Tuning a Minibinder Against an Efflux Adaptor Subunit

Our target is the periplasmic adaptor subunit of an RND efflux transporter from Chlorobiaceae, or possibly one domain of it.

Target sequence: MKHSLFLVSVGFFLLFSGCRGNKTETPEAGREPVTVQVESIMTVGSAVERDGRSVLLVPSSALFMRGQLEGVQIVDSESVLSIRWIRSGNVFGESVEVLSGLEAGERIVVPYDATAREGNTVTDKQ

Starting binder, 63 residues: DVEVVRRLIKYFIEYLKENGGSKEDIELLEALLEELEENRDTFTRRQLENYIELFESIVREYQ

Here is the predicted structure of the unmutated complex.
């Protein structure tokens, strides 16, 4: 029973995660009217193959810690910043494998910018 | 539903403690639970989906 219950719940929630093209349903609450200029905004690339595994890589400098949680700063289609918690894996040079929490095509702030907070609108130094 | 996710995480933490789950996984799940409790009235749908995804990734390690 225990394993069957977890499998059913996990499968149900995975269906809510949607399909390709990632949902852009962004929060309306907590919008702060502050615009912050960050060093750069990077689009997460497609997974690359390492040792027969497909791995998603991000620059290590994009990661930050809050207690036991490790995260990145996501920039949505409206240029609004939010925090995304991830699980990281192996380090590959200056990049780190992301095991969960992030998908290819999403945009992240690089490097992590402590002056930018959730709800801020962000631009890069282009 | 936030309350359902909270109960599932609490149950799985107890399961890991009783069945030799890794200390690192237990600590991560406890941190997720604290975030859910601190932000229970302010969660966006996206944030809840993020927490569910992390929870699922840990559960898979024990299947």
């Amino acid at each position: 029973m225990k394993h069957s219950l977890f499998l059913v719940s996990v499968g149900f929630f995975l269906l809510f995660s949607g399909c390709r093209g990632n949902k852009t349903e962004t929060p309306e609450a907590g919008r702060e009217p502050v615009t912050v200029q960050v060093e750069s905004i990077m689009t997460v690339g497609s997974a690359v193959e390492r040792d027969g595994r497909s791995v998603l890589l991000v620059p290590s400098s994009a990661l930050f810690m809050r207690g036991q949680l490790e995260g990145v700063q996501i920039v949505d289609s409206e240029s609004v910043l939010s925090i995304r918690w991830i699980r990281s894996g192996n380090v590959f040079g200056e990049s780190v494998e992301v095991l969960s929490g992030l998908e290819a095509g999403e945009r992240i702030v690089v490097p992590y910018d402590a002056t930018a907070r959730e709800g801020n609108t962000v631009t890069d130094k282009q | 539903d936030v309350e359902v996710v909270r109960r599932l995480i609490k149950y799985f933490i107890e399961y890991l403690k009783e069945n030799g789950g890794s200390k690192e996984d237990i600590e991560l799940l406890e941190a997720l639970l604290e975030e859910l409790e601190e932000n229970r009235d302010t969660f966006t749908r996206r944030q809840l989906e993020n927490y569910i995804e992390l929870f699922e990734s840990i559960v898979r390690e024990y299947q």

The site lies largely on strands, where the target's greasy L69, W85 and I86 sit among the positively charged R66, R84 and R87. The binder meets it with its second and third helices. Every structure and every change in binding here comes from computation, not measurement.

We begin with the starting design as the current lead. Could N50F boost the binder's affinity for the target?

Result: No, it is predicted to reduce binding sharply. N50, on helix 3, rests against the target's R84 and W85 and hydrogen bonds to the W85 backbone. Phenylalanine is bulkier and cannot make that bond, which may be why this candidate cannot be placed reliably on the target.

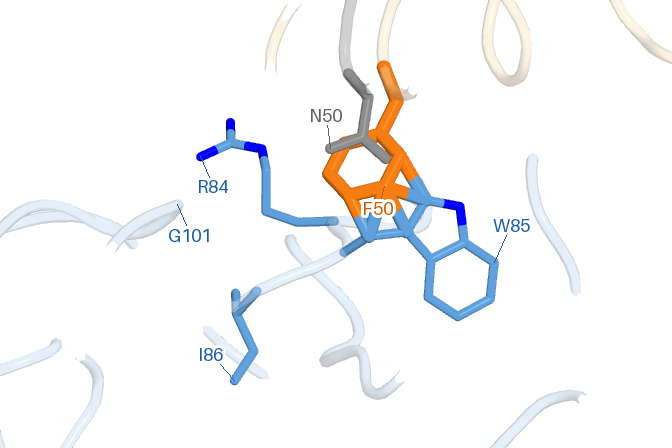
N50F beside target R84, W85, I86 and G101, with the old side chain gray, the new one orange and target residues blue. The close-ups each come from a single predicted structure, whose polar contacts are dashed; the discussion ignores those that don't recur across predictions.

Does N50Y make the binder–target association less stable?

Result: Yes, the modelled association becomes far less stable, with no dependable bound arrangement. Tyrosine can hydrogen bond, but its hydroxyl sits beyond a large ring, probably too far out to replace asparagine's bond to the target backbone.

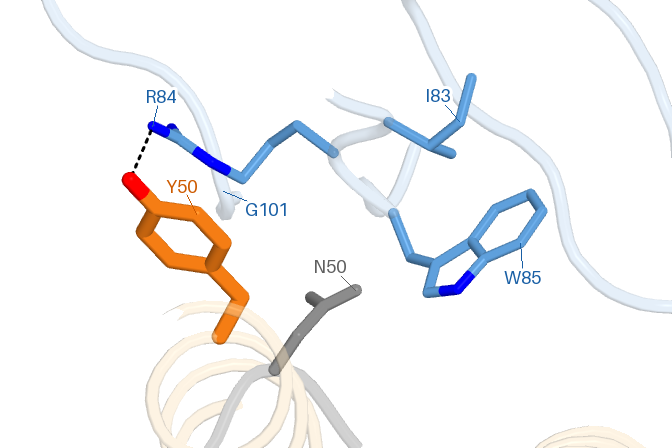
N50Y with target I83, R84, W85 and G101.

Does the V5M/L8I/L54S candidate weaken or strengthen the association?

Result: It weakens it greatly in the prediction, and how the binder docks becomes uncertain. V5 and L8, on helix 1, have no lasting target contact, whereas L54, on helix 3, lies against the target's W85 and I86. A small polar serine there is the natural suspect, though three simultaneous mutations cannot prove it.

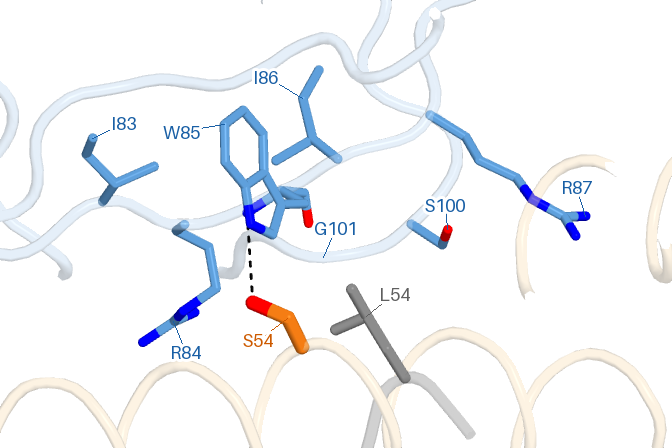
L54S among target I83, R84, W85, I86, R87, S100 and G101.

True or false: R46Y makes this a weaker binder.

Result: False; predicted binding barely shifts. R46, on helix 3, holds a positive charge near the target's R84. Tyrosine removes that charge and both touches and hydrogen bonds to the target's S82 and R84. These contacts look attractive, and they do not explain the lack of gain.

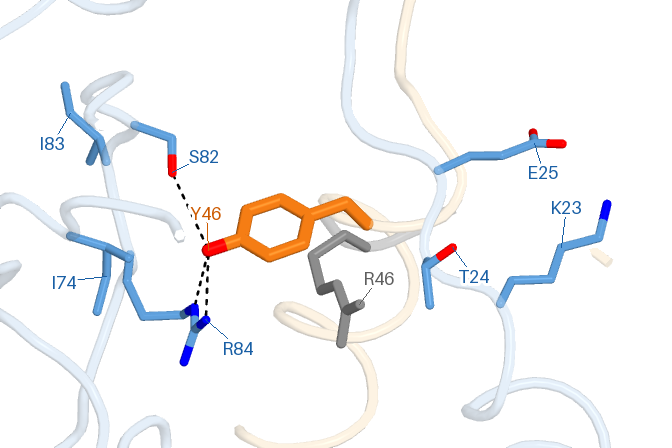
R46Y with nearby target residues, including S82, I83 and R84.

Briefly: R46E and binding?

Result: Predicted binding improves, and this candidate becomes the current lead. The binder shifts, and its L54 gains contact with the target's S100. E46 has no steady partner in this model. Since neutral tyrosine brings no gain, we may infer that the negative charge itself helps, perhaps by attracting the target's R84 from a distance.

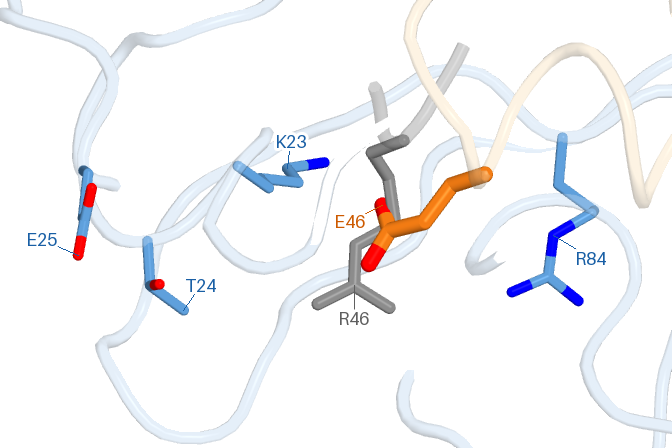
R46E with target K23, T24, E25 and R84.

Could V4L boost the affinity of the current lead?

Result: No, binding is expected to stay level. The binder moves, but neither valine nor leucine at this helix 1 position engages the target consistently. V4 stays.

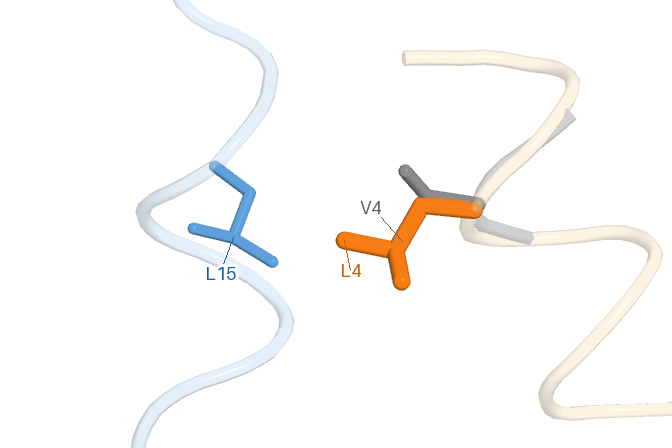
V4L near target L15, with the old binder superimposed on the new pose.

Does L54V make the complex less stable?

Result: Yes, the computed complex is less stable. Leucine reaches the target's W85, I86, R87 and S100, while valine keeps only W85 and R87. The shorter side chain seems to underfill this patch. Gains elsewhere, including hydrogen bonds from binder Y51 to target W85 and binder S57 to target S100, do not compensate.

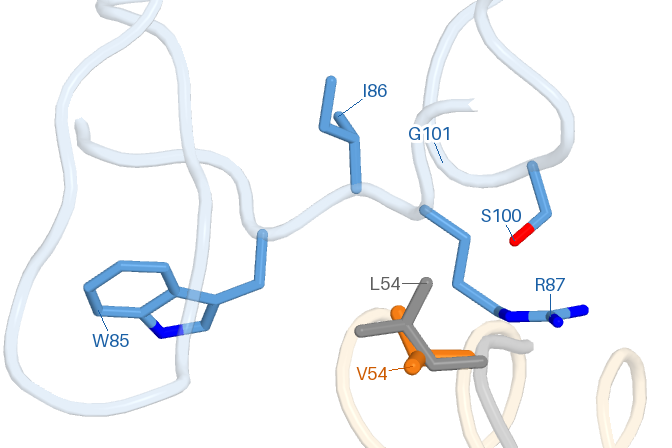
L54V against target W85, I86, R87, S100 and G101.

Does S57H weaken or strengthen the association?

Result: It is predicted to weaken it. S57, on helix 3, hydrogen bonds to the target's R87. Histidine instead leans on R87, L99 and S100, and the binder shifts, its L28 and I58 losing their hold on R87. The larger ring plausibly disturbs the fit around that arginine.

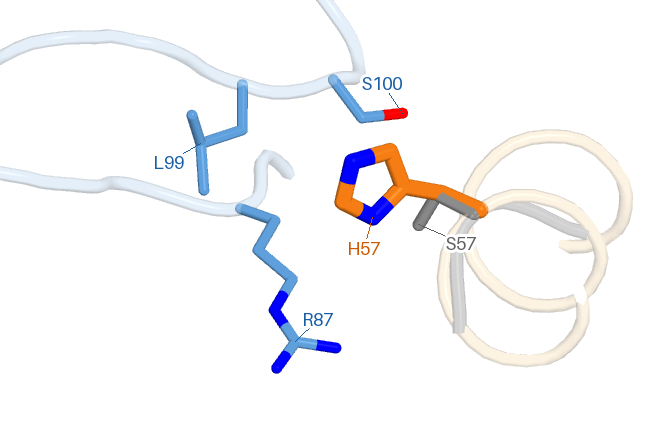
S57H with target R87, L99 and S100, the old binder overlaid on the new pose.

True or false: K23E/T42S/F43A makes this a weaker binder.

Result: False, it is predicted to be a stronger one, and all three mutations join R46E in the current lead. Position 23, on helix 2, and loop positions 42 and 43 make no persistent target contact before or after. As the binder resettles, its E35 gains a salt bridge to target R66 and contact with W85, while binder L32 and L54 let go of target L69 and S100, respectively. The benefit appears indirect, and we cannot assign it to any one mutation.

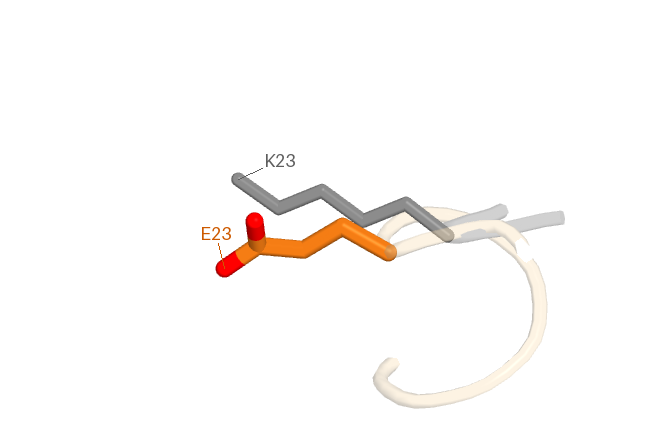
K23E, with no target residue near enough to draw.

Briefly: what does E27F/I58T/E61Y do to binding?

Result: It impairs predicted binding. On helix 2, F27 touches the target's Q68 just as E27 does. On helix 3, T58 trades packing against the target's R87 for a hydrogen bond, and Y61 trades a salt bridge to it for packing. The binder shifts, and its S57 loses its hydrogen bonds to R87. Poorer pairing with that arginine is a reasonable explanation, though the mutations are not separated.

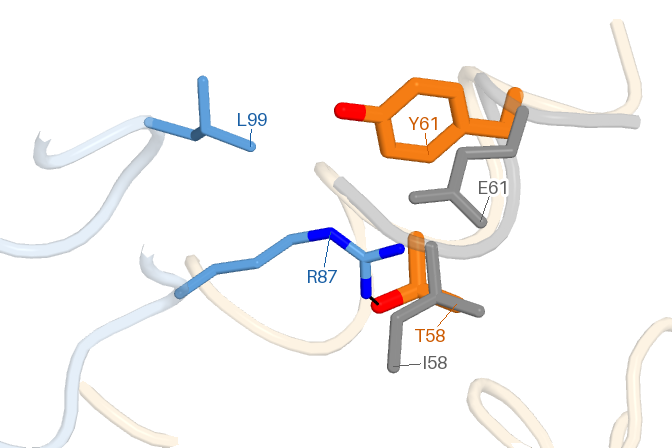
E61Y and I58T with target R87 and L99.

Could L28I boost affinity for the target?

Result: No, computed binding stays about level. In the current lead, L28 on helix 2 only grazes the target's Q68, L69 and R87, and isoleucine grazes Q68 and L69. Swapping similar side chains at so light a contact probably changes little, and L28 stays.

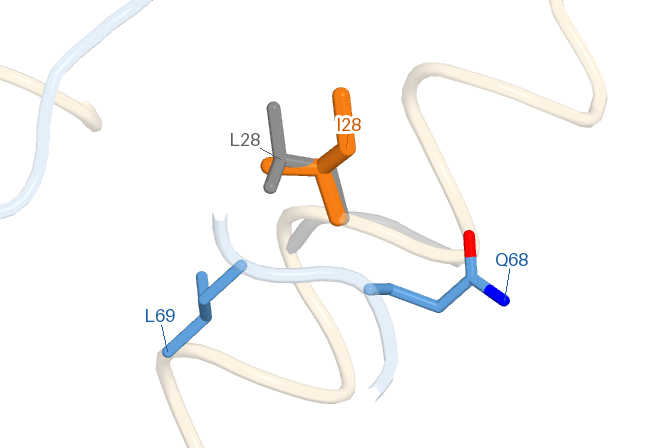
L28I with target Q68 and L69, the old binder superimposed on the new pose.

Does A31G make the association less stable?

Result: No, the modelled association becomes more stable, and A31G enters the current lead. A31, on helix 2, presses on the target's L69, whereas glycine merely brushes Q68 and L69. Binder L32 and L54 regain target L69 and S100, although binder E27 leaves target Q68 and binder S57 loses its backbone hydrogen bond to target R87. Glycine usually costs a helix some stability, but removing the methyl group may let its neighbours seat better.

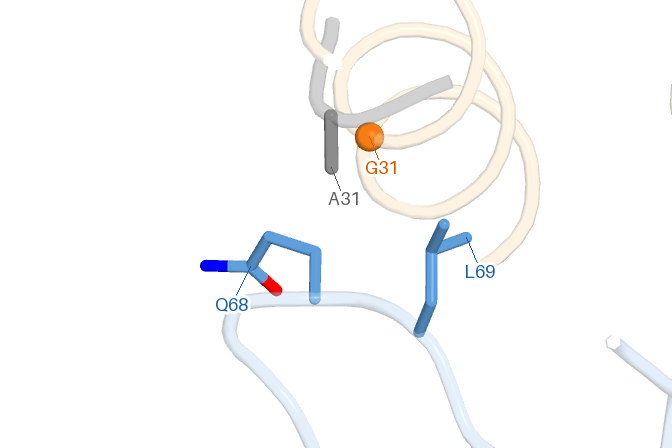
A31G beside target Q68 and L69.

Does the Q47D/L54V/S57H candidate weaken or strengthen the association?

Result: It weakens the predicted association greatly. Q47, on helix 3, skims the target's E118, and aspartate sets a like charge beside it. In the shifted complex, V54 exchanges the target's I86 and S100 for R87, while H57 keeps a hydrogen bond to R87 and adds packing there and on L99 and S100. Two of these mutations already hurt singly, and repulsion may add to the cost.

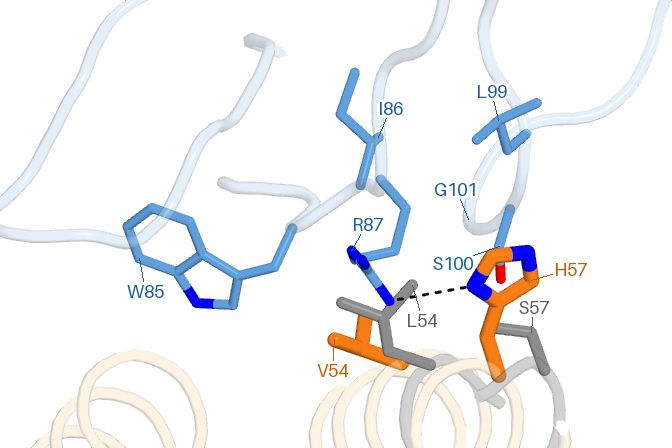
L54V and S57H with target W85, I86, R87, L99, S100 and G101.

True or false: L28F/E53D/S57H makes this a weaker binder.

Result: True, it is computed to be weaker. F28 retains leucine's contacts with the target's L69 and R87. E53, on helix 3, hydrogen bonds to the backbone of target G101, but the shorter aspartate only just reaches S100. H57 drops serine's bond to target R87, the binder moves, and its E61 loses the salt bridge to R87. These lost polar links may together account for the decline.

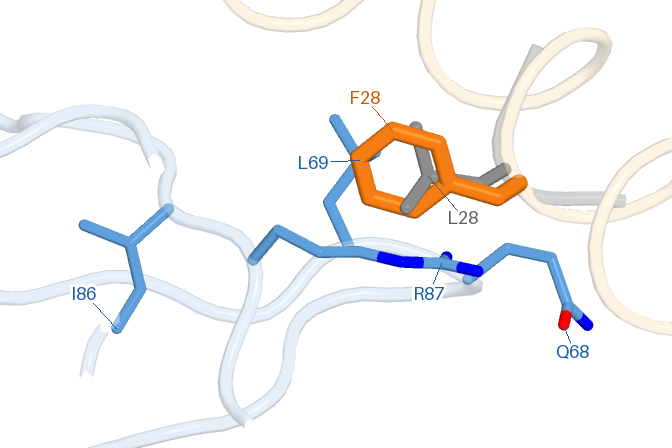
L28F with target Q68, L69, I86 and R87, the old binder overlaid on the new pose.

Briefly: N50L/E53H/L54D and binding?

Result: Predicted binding is severely impaired, and no trustworthy placement emerges. The mutations replace the side chains that bond to the target backbone at W85 and G101, and put a charge where leucine covers W85 and I86. Any of these could be costly.

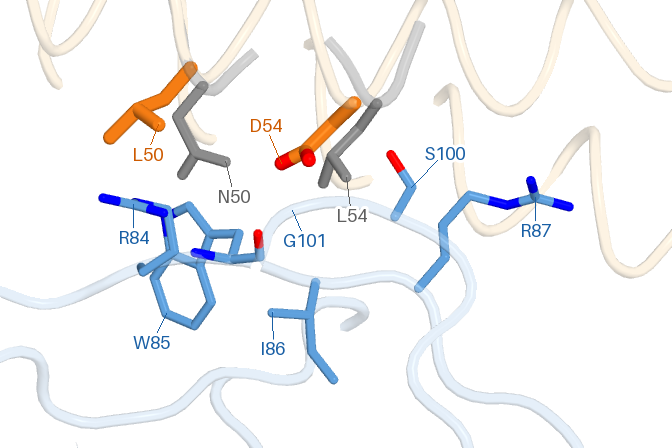
L54D and N50L near target R84, W85, I86 and R87, the candidate laid onto the earlier design's pose.

Could E53R/L54I/S57Q boost the binder's affinity?

Result: No, it is expected to reduce binding steeply. R53 escapes glutamate's like-charge encounter with the target's E103, but meets another at R84 and gives up the G101 bond. I54 keeps the target's W85 and I86 while exchanging S100 for R87, and Q57 touches R87 without serine's hydrogen bond. Lost bonds and new repulsion probably share the blame.

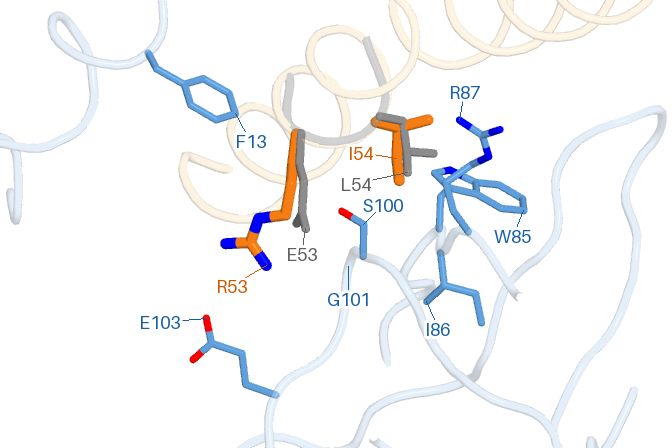
L54I and E53R near target W85, I86, G101 and E103, the old binder superimposed on the new pose.

Does G31A/E53D/L54V make the complex less stable?

Result: Yes, predicted stability falls. A31 again meets the target's L69, D53 loses the bond to target G101, and V54 holds only target W85. The binder shifts, its L28 leaving target L69 as its S57 recovers a backbone hydrogen bond to target R87. The decline agrees with the single mutations at 31 and 54, so aspartate's own share remains unknown.

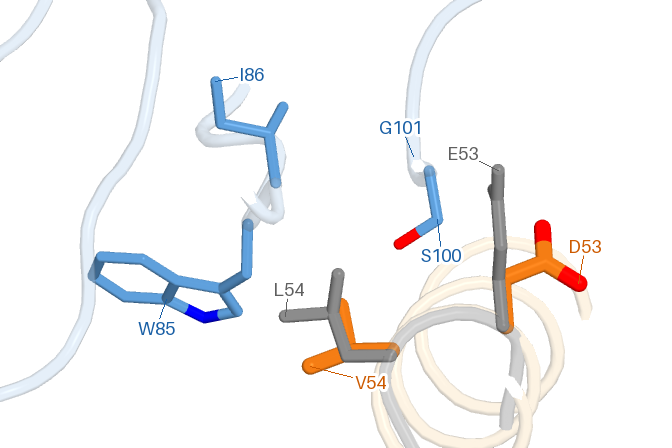
L54V and E53D with target W85, I86, S100 and G101, the old binder overlaid on the new pose.

The best design overall is therefore K23E/A31G/T42S/F43A/R46E. It is predicted to bind far better than the start, through a confidently modelled interface in which its E46 now forms a salt bridge with the target's R84.

Final sequence: DVEVVRRLIKYFIEYLKENGGSEEDIELLEGLLEELEENRDSATREQLENYIELFESIVREYQ

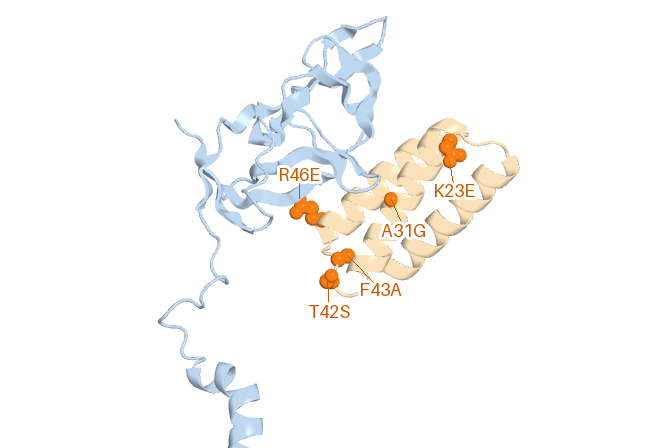
The whole final complex, with the target pale blue, the binder pale orange and side chains that differ from the start as orange spheres.

So what does this target want from a binder? The predictions favor acidic side chains facing its arginines: binder E35 for R66, E46 for R84, and D25 and E61 for R87. Between these charges they favor hydrophobic cover, with binder L28 and L32 on target L69, binder Y51 and a full-length leucine at 54 over target W85, and binder I58 on target R87. They also favor compact hydrogen bonding residues, asparagine at binder position 50 and serine at 57, along with glycine at 31. Glutamate at 53 and the E23/S42/A43 set look worth keeping, though the evidence comes only from combined mutations.

The predictions disfavor aromatic rings at binder position 50, a shorter or probably a polar residue at 54, histidine at 57, and combinations that strip polar partners from the target's R87 or introduce like charges across the interface.